# A nanobody against a probable uroporphyrin-III C-methyltransferase

The starting design is a 117-residue nanobody with no reliably predicted position on its target, a probable uroporphyrin-III C-methyltransferase. Nothing here is measured: every structure and outcome is a computed prediction.

Target sequence: MAKVGVRVKVKRIYWPRDPDDGPWVLVERLWPRGVRRGSVDLWMKEAAPSPELRKWFSHDPSKWEEFRTRYLEELSRNPAVEELLEIARRGNVTLVYSARDEEHNGAVVLREFLEKALEG

Starting design: EVQLVESGGGLVQTGGSLRLSCTASGSLSNFIFTGWYRQVPGTQYELVAGIFLLGGTLYEDSVKGRFTISRDNAKNTLYLQMNSLKPEDTGMYYCAGIIARDADRSWGQGTQVTVSS

Modelled complex:
Amino acid sequence: MAKVGVRVKVKRIYWPRDPDDGPWVLVERLWPRGVRRGSVDLWMKEAAPSPELRKWFSHDPSKWEEFRTRYLEELSRNPAVEELLEIARRGNVTLVYSARDEEHNGAVVLREFLEKALEG
Amino acid sequence: EVQLVESGGGLVQTGGSLRLSCTASGSLSNFIFTGWYRQVPGTQYELVAGIFLLGGTLYEDSVKGRFTISRDNAKNTLYLQMNSLKPEDTGMYYCAGIIARDADRSWGQGTQVTVSS
Repeated sequence: MAKVGVRVKVKRIYWPRDPDDGPWVLVERLWPRGVRRGSVDLWMKEAAPSPELRKWFSHDPSKWEEFRTRYLEELSRNPAVEELLEIARRGNVTLVYSARDEEHNGAVVLREFLEKALEG
Repeated sequence: EVQLVESGGGLVQTGGSLRLSCTASGSLSNFIFTGWYRQVPGTQYELVAGIFLLGGTLYEDSVKGRFTISRDNAKNTLYLQMNSLKPEDTGMYYCAGIIARDADRSWGQGTQVTVSS
């Protein structure tokens, strides 16, 4: 029983930091406008959706289920995700995103992937 | 609490090399990420190079191909090999580590790198 109480959070990068957030991890390929370098603990852009998938999705909610499926497949083969899994095993971690759509973004999919991996 | 002590800074001419060392008072495996940061005058610290718990590395774009981060877990020491140094690499270099439960970094006192043109 390695990680009792470990939680993966998703939070918009522009909101305040909470004491139990743990490290703030940005998984986007471009640095968001208006964000200070020090407010993000880790920038792991190699775990972000591929440039092709991101361009295809273009934040279109009608494409959400296909985006989710394809990004989960990308994550299953991505070595950078192993580092993030190990971080999450050691304590709480917060995935931060810049998108205005709080329900349809890459961080939501990444949390789903990480939570399932931590269960099993 | 883990203390970090940097060494290896100095004055070097453009094109020269330096090797920075950072020795931890405890195990480096206590950190989820360890790295070298430099302070740009009048601004915040920027990550120069870092290494994750499993060995994956990160480099700031301007140093890729010139700097190499490594660690020796048996000696609790983090290294930065800096080659092909440029005047814009001048700055105070700090090593730091992140502990998973609190995102606060443990920082060393810094070592000065000065690259003359």

Residues are numbered sequentially along each chain, not by an antibody scheme. Each variant is built on, and compared with, the parent sequence, meaning the best design up to that point.

## The binder's CDR1 and CDR2 loops

Q: Can histidine in place of Leu54, in CDR2, be regarded as beneficial for engaging the target?

A: No, it is predicted to be detrimental. A hydrophobic side chain becomes a more polar ring, but neither design has a dependable pose, so contacts cannot explain the loss. Leu54 stays.

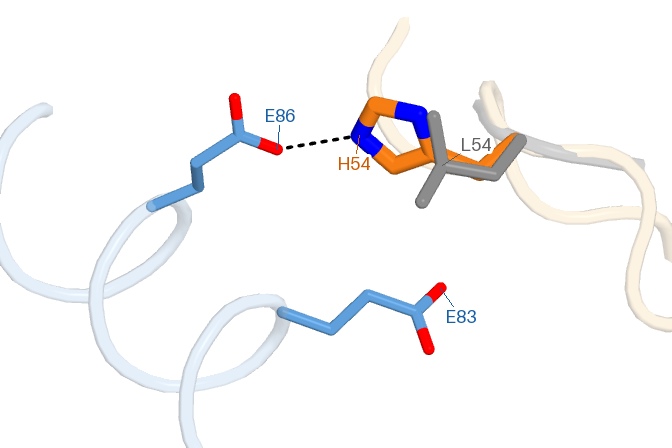
Histidine (orange) in place of Leu54 (gray), with target Glu83 and Glu86 in blue and the parent laid onto the variant's pose. In every panel, a dashed line is a polar contact in that particular model; the text counts only contacts that most of the models share.

Q: Do leucine in place of Phe33, in CDR1, and asparagine in place of Leu53, in CDR2, compromise binding?

A: Yes, predicted binding is compromised, and neither is kept. One replacement removes an aromatic ring and the other adds a polar amide. With the placement uncertain, neither can be singled out.

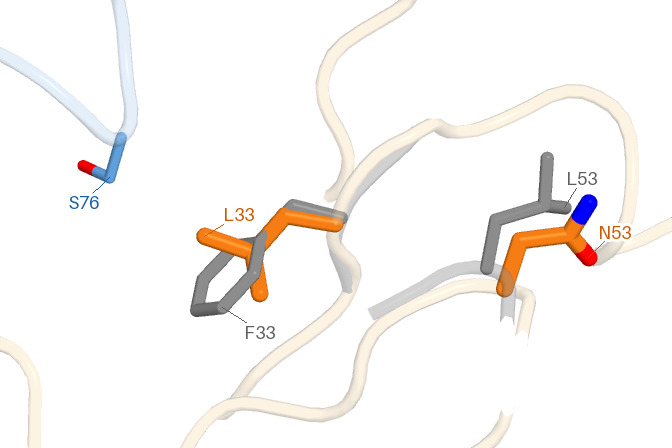
Asparagine in place of Leu53 and leucine in place of Phe33, with target Ser76 and the parent laid onto the new pose.

Q: Does the nanobody bind better with leucine in place of Phe33 and phenylalanine in place of Leu53?

A: No, it is expected to bind worse, so the parent sequence stands. The aromatic ring effectively moves from CDR1 to CDR2, and the pose remains unresolved. This variant shares Leu33 with the previous one, but neither isolates its effect.

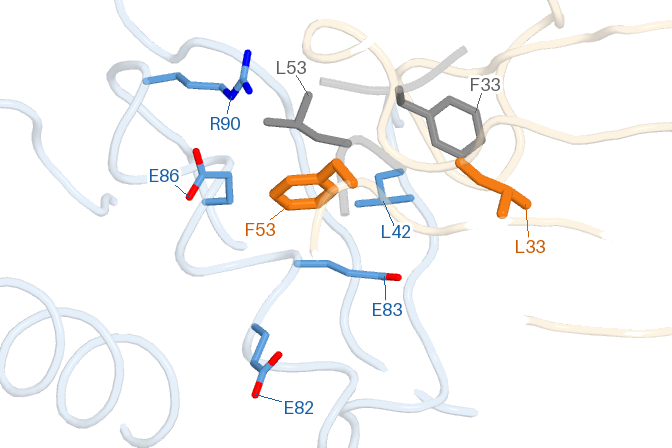
Phenylalanine in place of Leu53 and leucine in place of Phe33, with target Leu42, Glu82, Glu83, Glu86 and Arg90.

Q: Relative to the parent sequence, is the variant with serine in place of Leu53 a tighter or a looser binder?

A: Looser, by prediction, and it is dropped. Serine is smaller and more polar than leucine, but without a trustworthy pose it is unclear whether either property is responsible.

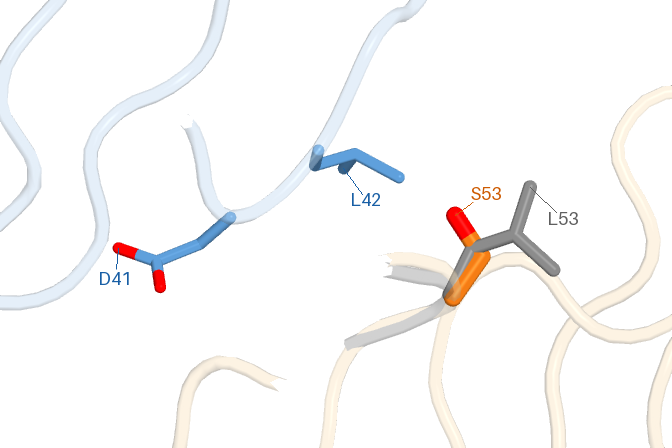
Serine in place of Leu53, with target Asp41 and Leu42 and the parent overlaid on the new pose.

Q: Is it true that leucine in place of Gly55, in CDR2, would leave binding unaffected?

A: No, predicted binding drops, and Gly55 stays. Leucine adds bulk and restricts the backbone, which might disturb the loop, though there are no reliable contacts to check this against.

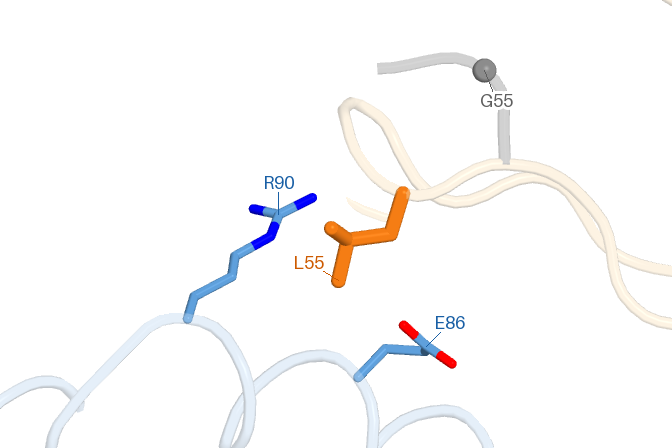
Leucine in place of Gly55, with target Glu86 and Arg90 and the parent overlaid on the new pose.

Q: With aspartate in place of Ser29, in CDR1, and glycine in place of Leu54, would you call the result a stronger or weaker binder?

A: Weaker, as computed, and both are discarded. The pair adds a negative charge and removes a hydrophobic side chain. The binder still has no settled position, so the cause stays open.

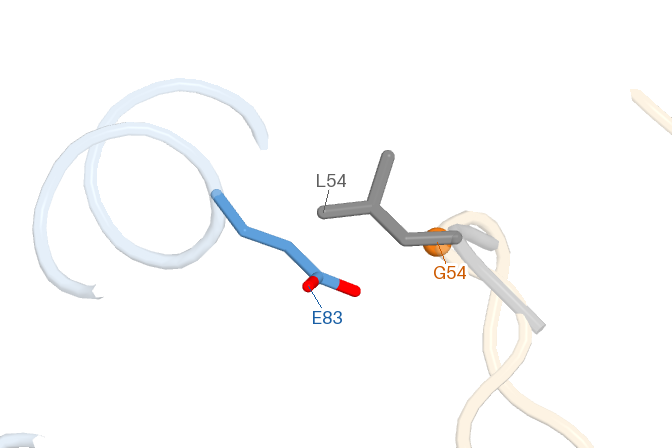
Glycine in place of Leu54, with target Glu83 and the parent laid onto the new pose.

## The binder's CDR3 and CDR2 loops

Q: Can aspartate in place of Arg105, in CDR3, be regarded as beneficial?

A: No, the prediction is that it is detrimental, and Arg105 remains. The replacement shortens the side chain and reverses its charge, but the placement is too doubtful to identify a partner on the target.

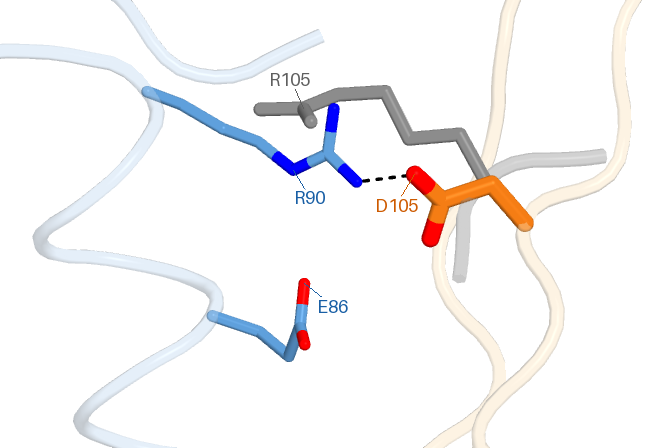
Aspartate in place of Arg105, with target Glu86 and Arg90 and the parent overlaid on the new pose.

Q: Do leucine in place of Phe52, in CDR2, and leucine in place of Ile98, in CDR3, compromise binding?

A: They don't; they strengthen predicted binding, and this variant becomes the parent sequence. The binder now takes up a well-defined position. Its Leu52 rests against the target's Leu42, in a loop, and Glu83, in a helix, while its Leu98 lies against target Asp41 and Leu42.

Both new leucines thus meet the same hydrophobic target side chain. Leucine may fit around it better than a rigid ring or a β-branched isoleucine does, but the credit belongs to the pair.

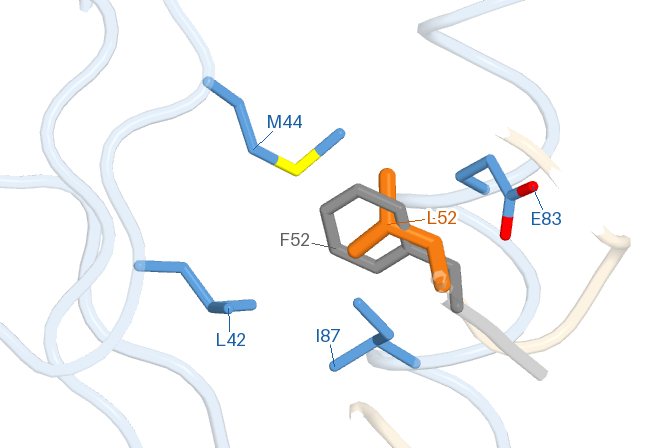
Leucine in place of Phe52, with target Leu42, Met44, Glu83 and Ile87.

Q: Does the nanobody bind better with serine in place of Gly56, in CDR2, and glycine in place of Ala103, in CDR3?

A: Yes, modelled binding is better, and both are carried forward. Gly56 offers target Glu83 only a backbone hydrogen bond. Serine keeps that bond, adds one from its hydroxyl and nestles against the glutamate, whose carboxylate is a good acceptor.

Meanwhile, Ala103's packing against target Gly22 and Pro23 gives way to a glycine that merely grazes them and Asp41. The added hydrogen bond plausibly helps, although the two replacements are never separated.

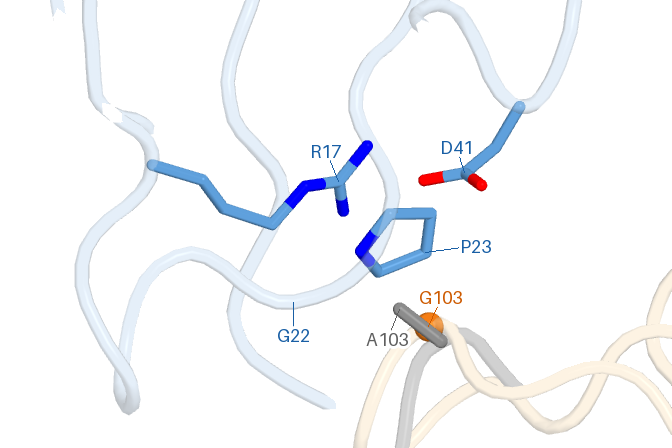
Glycine in place of Ala103, with target Arg17, Gly22, Pro23 and Asp41.

Q: Relative to the parent sequence, does glutamine in place of Leu58, in CDR2, give a tighter or a looser binder?

A: Tighter, by prediction, and Gln58 joins the parent sequence. Leucine only brushes target Glu46, whereas glutamine hydrogen-bonds to the backbone of target Trp43. The likely gain comes from exchanging an underused hydrophobic group for an amide that can pair with the target loop's main chain.

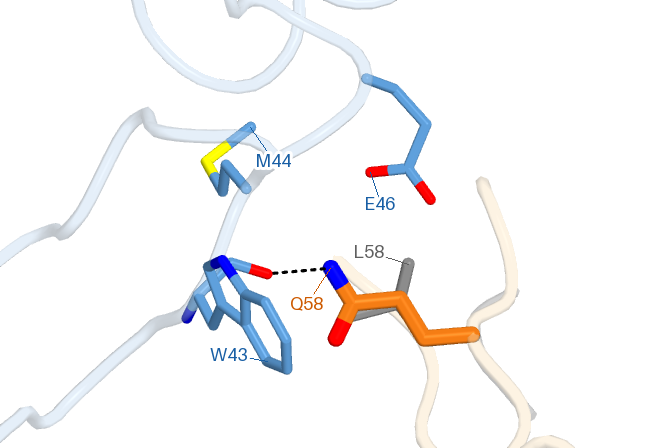
Glutamine in place of Leu58, with target Trp43, Met44 and Glu46.

## Along the target helix, Glu82 to Arg90

Q: Is it true that phenylalanine in place of the binder's Ile32, in CDR1, would leave binding unaffected?

A: No, computed binding drops, so Ile32 is retained. Isoleucine sits against target Pro23 and Ile87; phenylalanine keeps both and also reaches Leu42. These contacts do not explain the loss. The ring may crowd the site, and touching more of the target need not mean fitting it better.

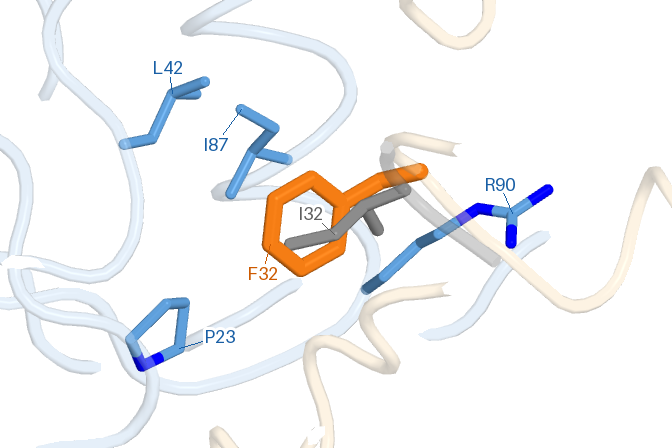
Phenylalanine in place of Ile32, with target Pro23, Leu42, Ile87 and Arg90.

Q: With isoleucine in place of Leu53, would you call the result a stronger or weaker binder?

A: Neither; predicted binding is comparable, and the parent sequence keeps leucine. Both isomers lie against target Glu86 and Arg90 and hydrogen-bond to Glu83 through their backbone. This part of the helix seems indifferent to where the side chain branches.

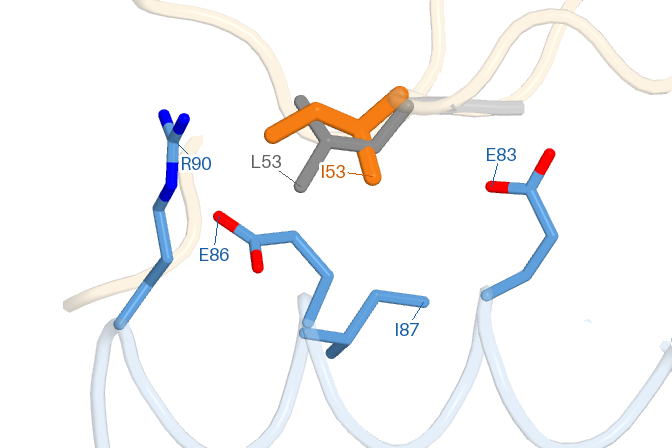
Isoleucine in place of Leu53, with target Glu83, Glu86, Ile87 and Arg90.

Q: Can glutamate in place of Leu53, together with tryptophan in place of Arg105, be regarded as beneficial?

A: No, the pair is predicted to be severely detrimental and is discarded. Glu53 keeps the backbone bond to target Glu83 but trades packing against Glu86 and Arg90 for a salt bridge with Arg90, which the binder's Ile32 now also contacts. Trp105 hydrogen-bonds to target Asp41 and leans on it, but loses arginine's salt bridge and its bond to that residue's backbone.

Charge is a reasonable suspect: the variant brings an acid to a glutamate-rich helix and removes a positive partner from Asp41. How the loss divides between the replacements is unknown.

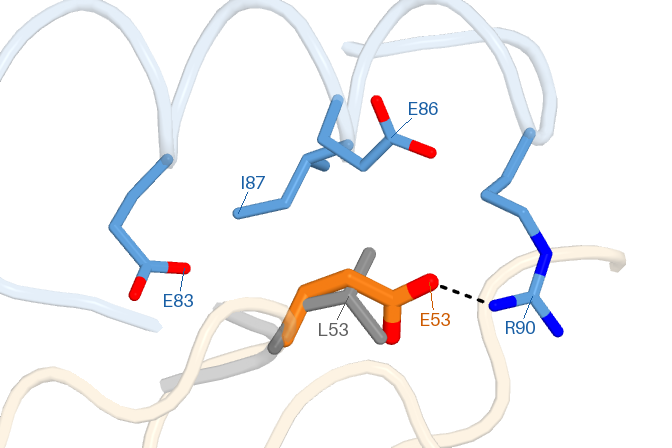
Glutamate in place of Leu53, with target Glu83, Glu86, Ile87 and Arg90.

## Around the target loops at Pro23 and Leu42

Q: Do tyrosine in place of Ile99 and glycine in place of Asp102, both in CDR3, compromise binding?

A: They don't; modelled binding strengthens, and both enter the parent sequence. Their own contacts explain little. Ile99 has no persistent contact and Tyr99 only skims target Pro23, while position 102 grazes target Gly22 both before and after.

Nearby, however, the binder's Ala100 now settles against target Arg90. The pair may reshape the loop, and shedding a negative charge may suit this acidic surface.

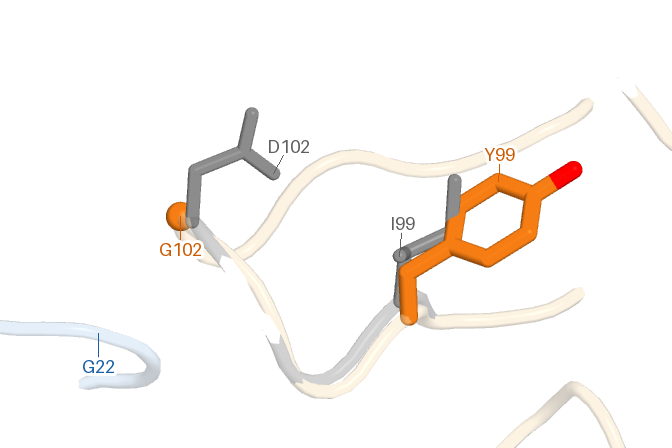
Glycine in place of Asp102 and tyrosine in place of Ile99, with target Gly22.

Q: Does the nanobody bind better with arginine in place of Leu98 and glutamine in place of Arg105?

A: No, it is expected to bind worse, and neither is kept. Arg98 takes over Arg105's salt bridge with target Asp41 and its hydrogen bond to that residue's backbone, while Gln105 makes no lasting contact. The binder's Gly103 also gains a backbone bond to Asp41.

Position 98 still presses against Asp41 but no longer against target Leu42. Relocating the salt bridge apparently costs hydrophobic packing that the extra hydrogen bond does not repay.

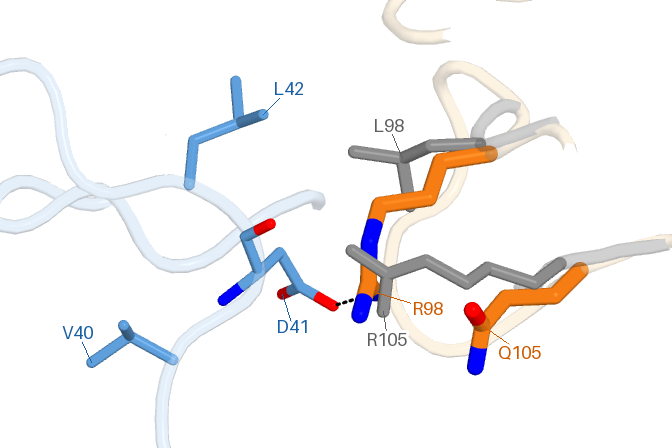
Arginine in place of Leu98 and glutamine in place of Arg105, with target Val40, Asp41 and Leu42.

Q: Relative to the parent sequence, do tyrosine in place of Phe33 and alanine in place of Leu53 give a tighter or a looser binder?

A: Neither; predicted affinity roughly matches that of the parent sequence, which is retained. Tyr33 meets target Leu42 as phenylalanine does. Ala53 keeps the backbone bond to target Glu83 but gives up the packing against Glu86 and Arg90.

Elsewhere, the binder's Gln58 gains a hydrogen bond to target Glu46, and its Leu98 loses its packing with target Leu42. Gains and losses may cancel, or the Leu53 side chain may matter little in this setting.

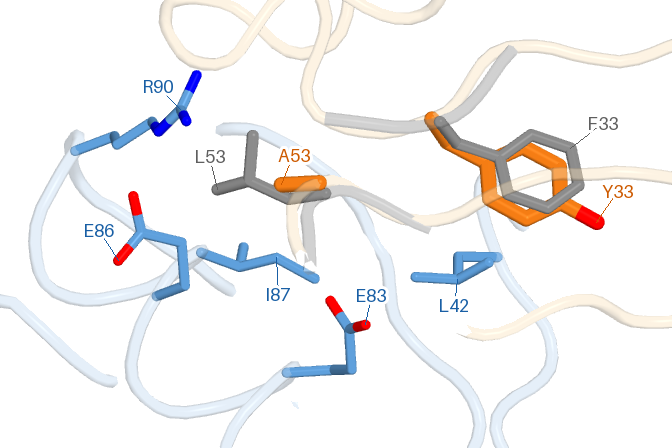
Alanine in place of Leu53 and tyrosine in place of Phe33, with target Leu42, Glu83, Glu86, Ile87 and Arg90.

## The whole interface

The best design overall is: EVQLVESGGGLVQTGGSLRLSCTASGSLSNFIFTGWYRQVPGTQYELVAGILLLGSTQYEDSVKGRFTISRDNAKNTLYLQMNSLKPEDTGMYYCAGLYARGGDRSWGQGTQVTVSS

It differs from the start at Leu52, Ser56, Gln58, Leu98, Tyr99, Gly102 and Gly103. It is predicted to bind far better, through an interface modelled with confidence.

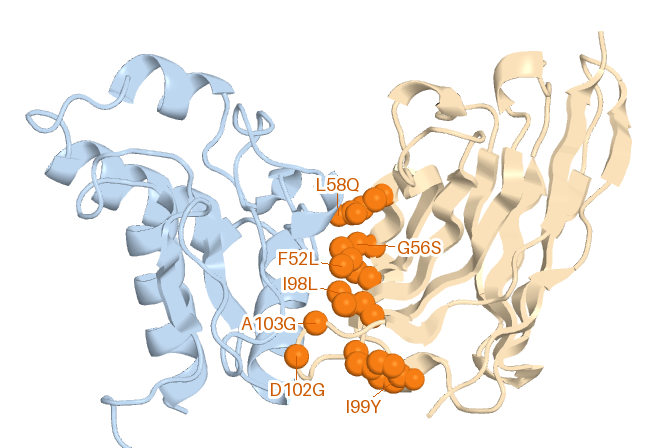
The final complex, with the target pale blue, the binder pale orange and the side chains that differ from the start as orange spheres.

The predictions favor a binder that surrounds target Leu42 with hydrophobic side chains: an aromatic ring at position 33 and leucines at 52 and 98, with Leu52 also reaching target Met44. Along the same target loop, they favor glutamine at 58 to bond with the Trp43 backbone and arginine at 105 to pair with Asp41.

On the target helix, Glu83 is the focus, taking hydrogen bonds from the backbone of binder residues 53 to 56 and from the small hydroxyl side chain of Ser56. The binder's Leu54 lies across target Glu82, Glu83 and Glu86, while its Leu53, Ala100 and Ser29 backbone meet target Arg90. Position 53 accepts leucine or isoleucine, and also alanine when accompanied by Tyr33. In CDR3, the favored design has Tyr99 and glycines at 102 and 103, although each arrives in a paired change and makes little direct contact.

The predictions disfavor phenylalanine at 32, and serine at 53, histidine at 54 and leucine at 55 each set back the starting design. Every variant that gives up Arg105 fares worse, including one that moves the arginine to 98, and the predicted loss is large when tryptophan at 105 comes with an acid at 53, facing the glutamate-rich helix.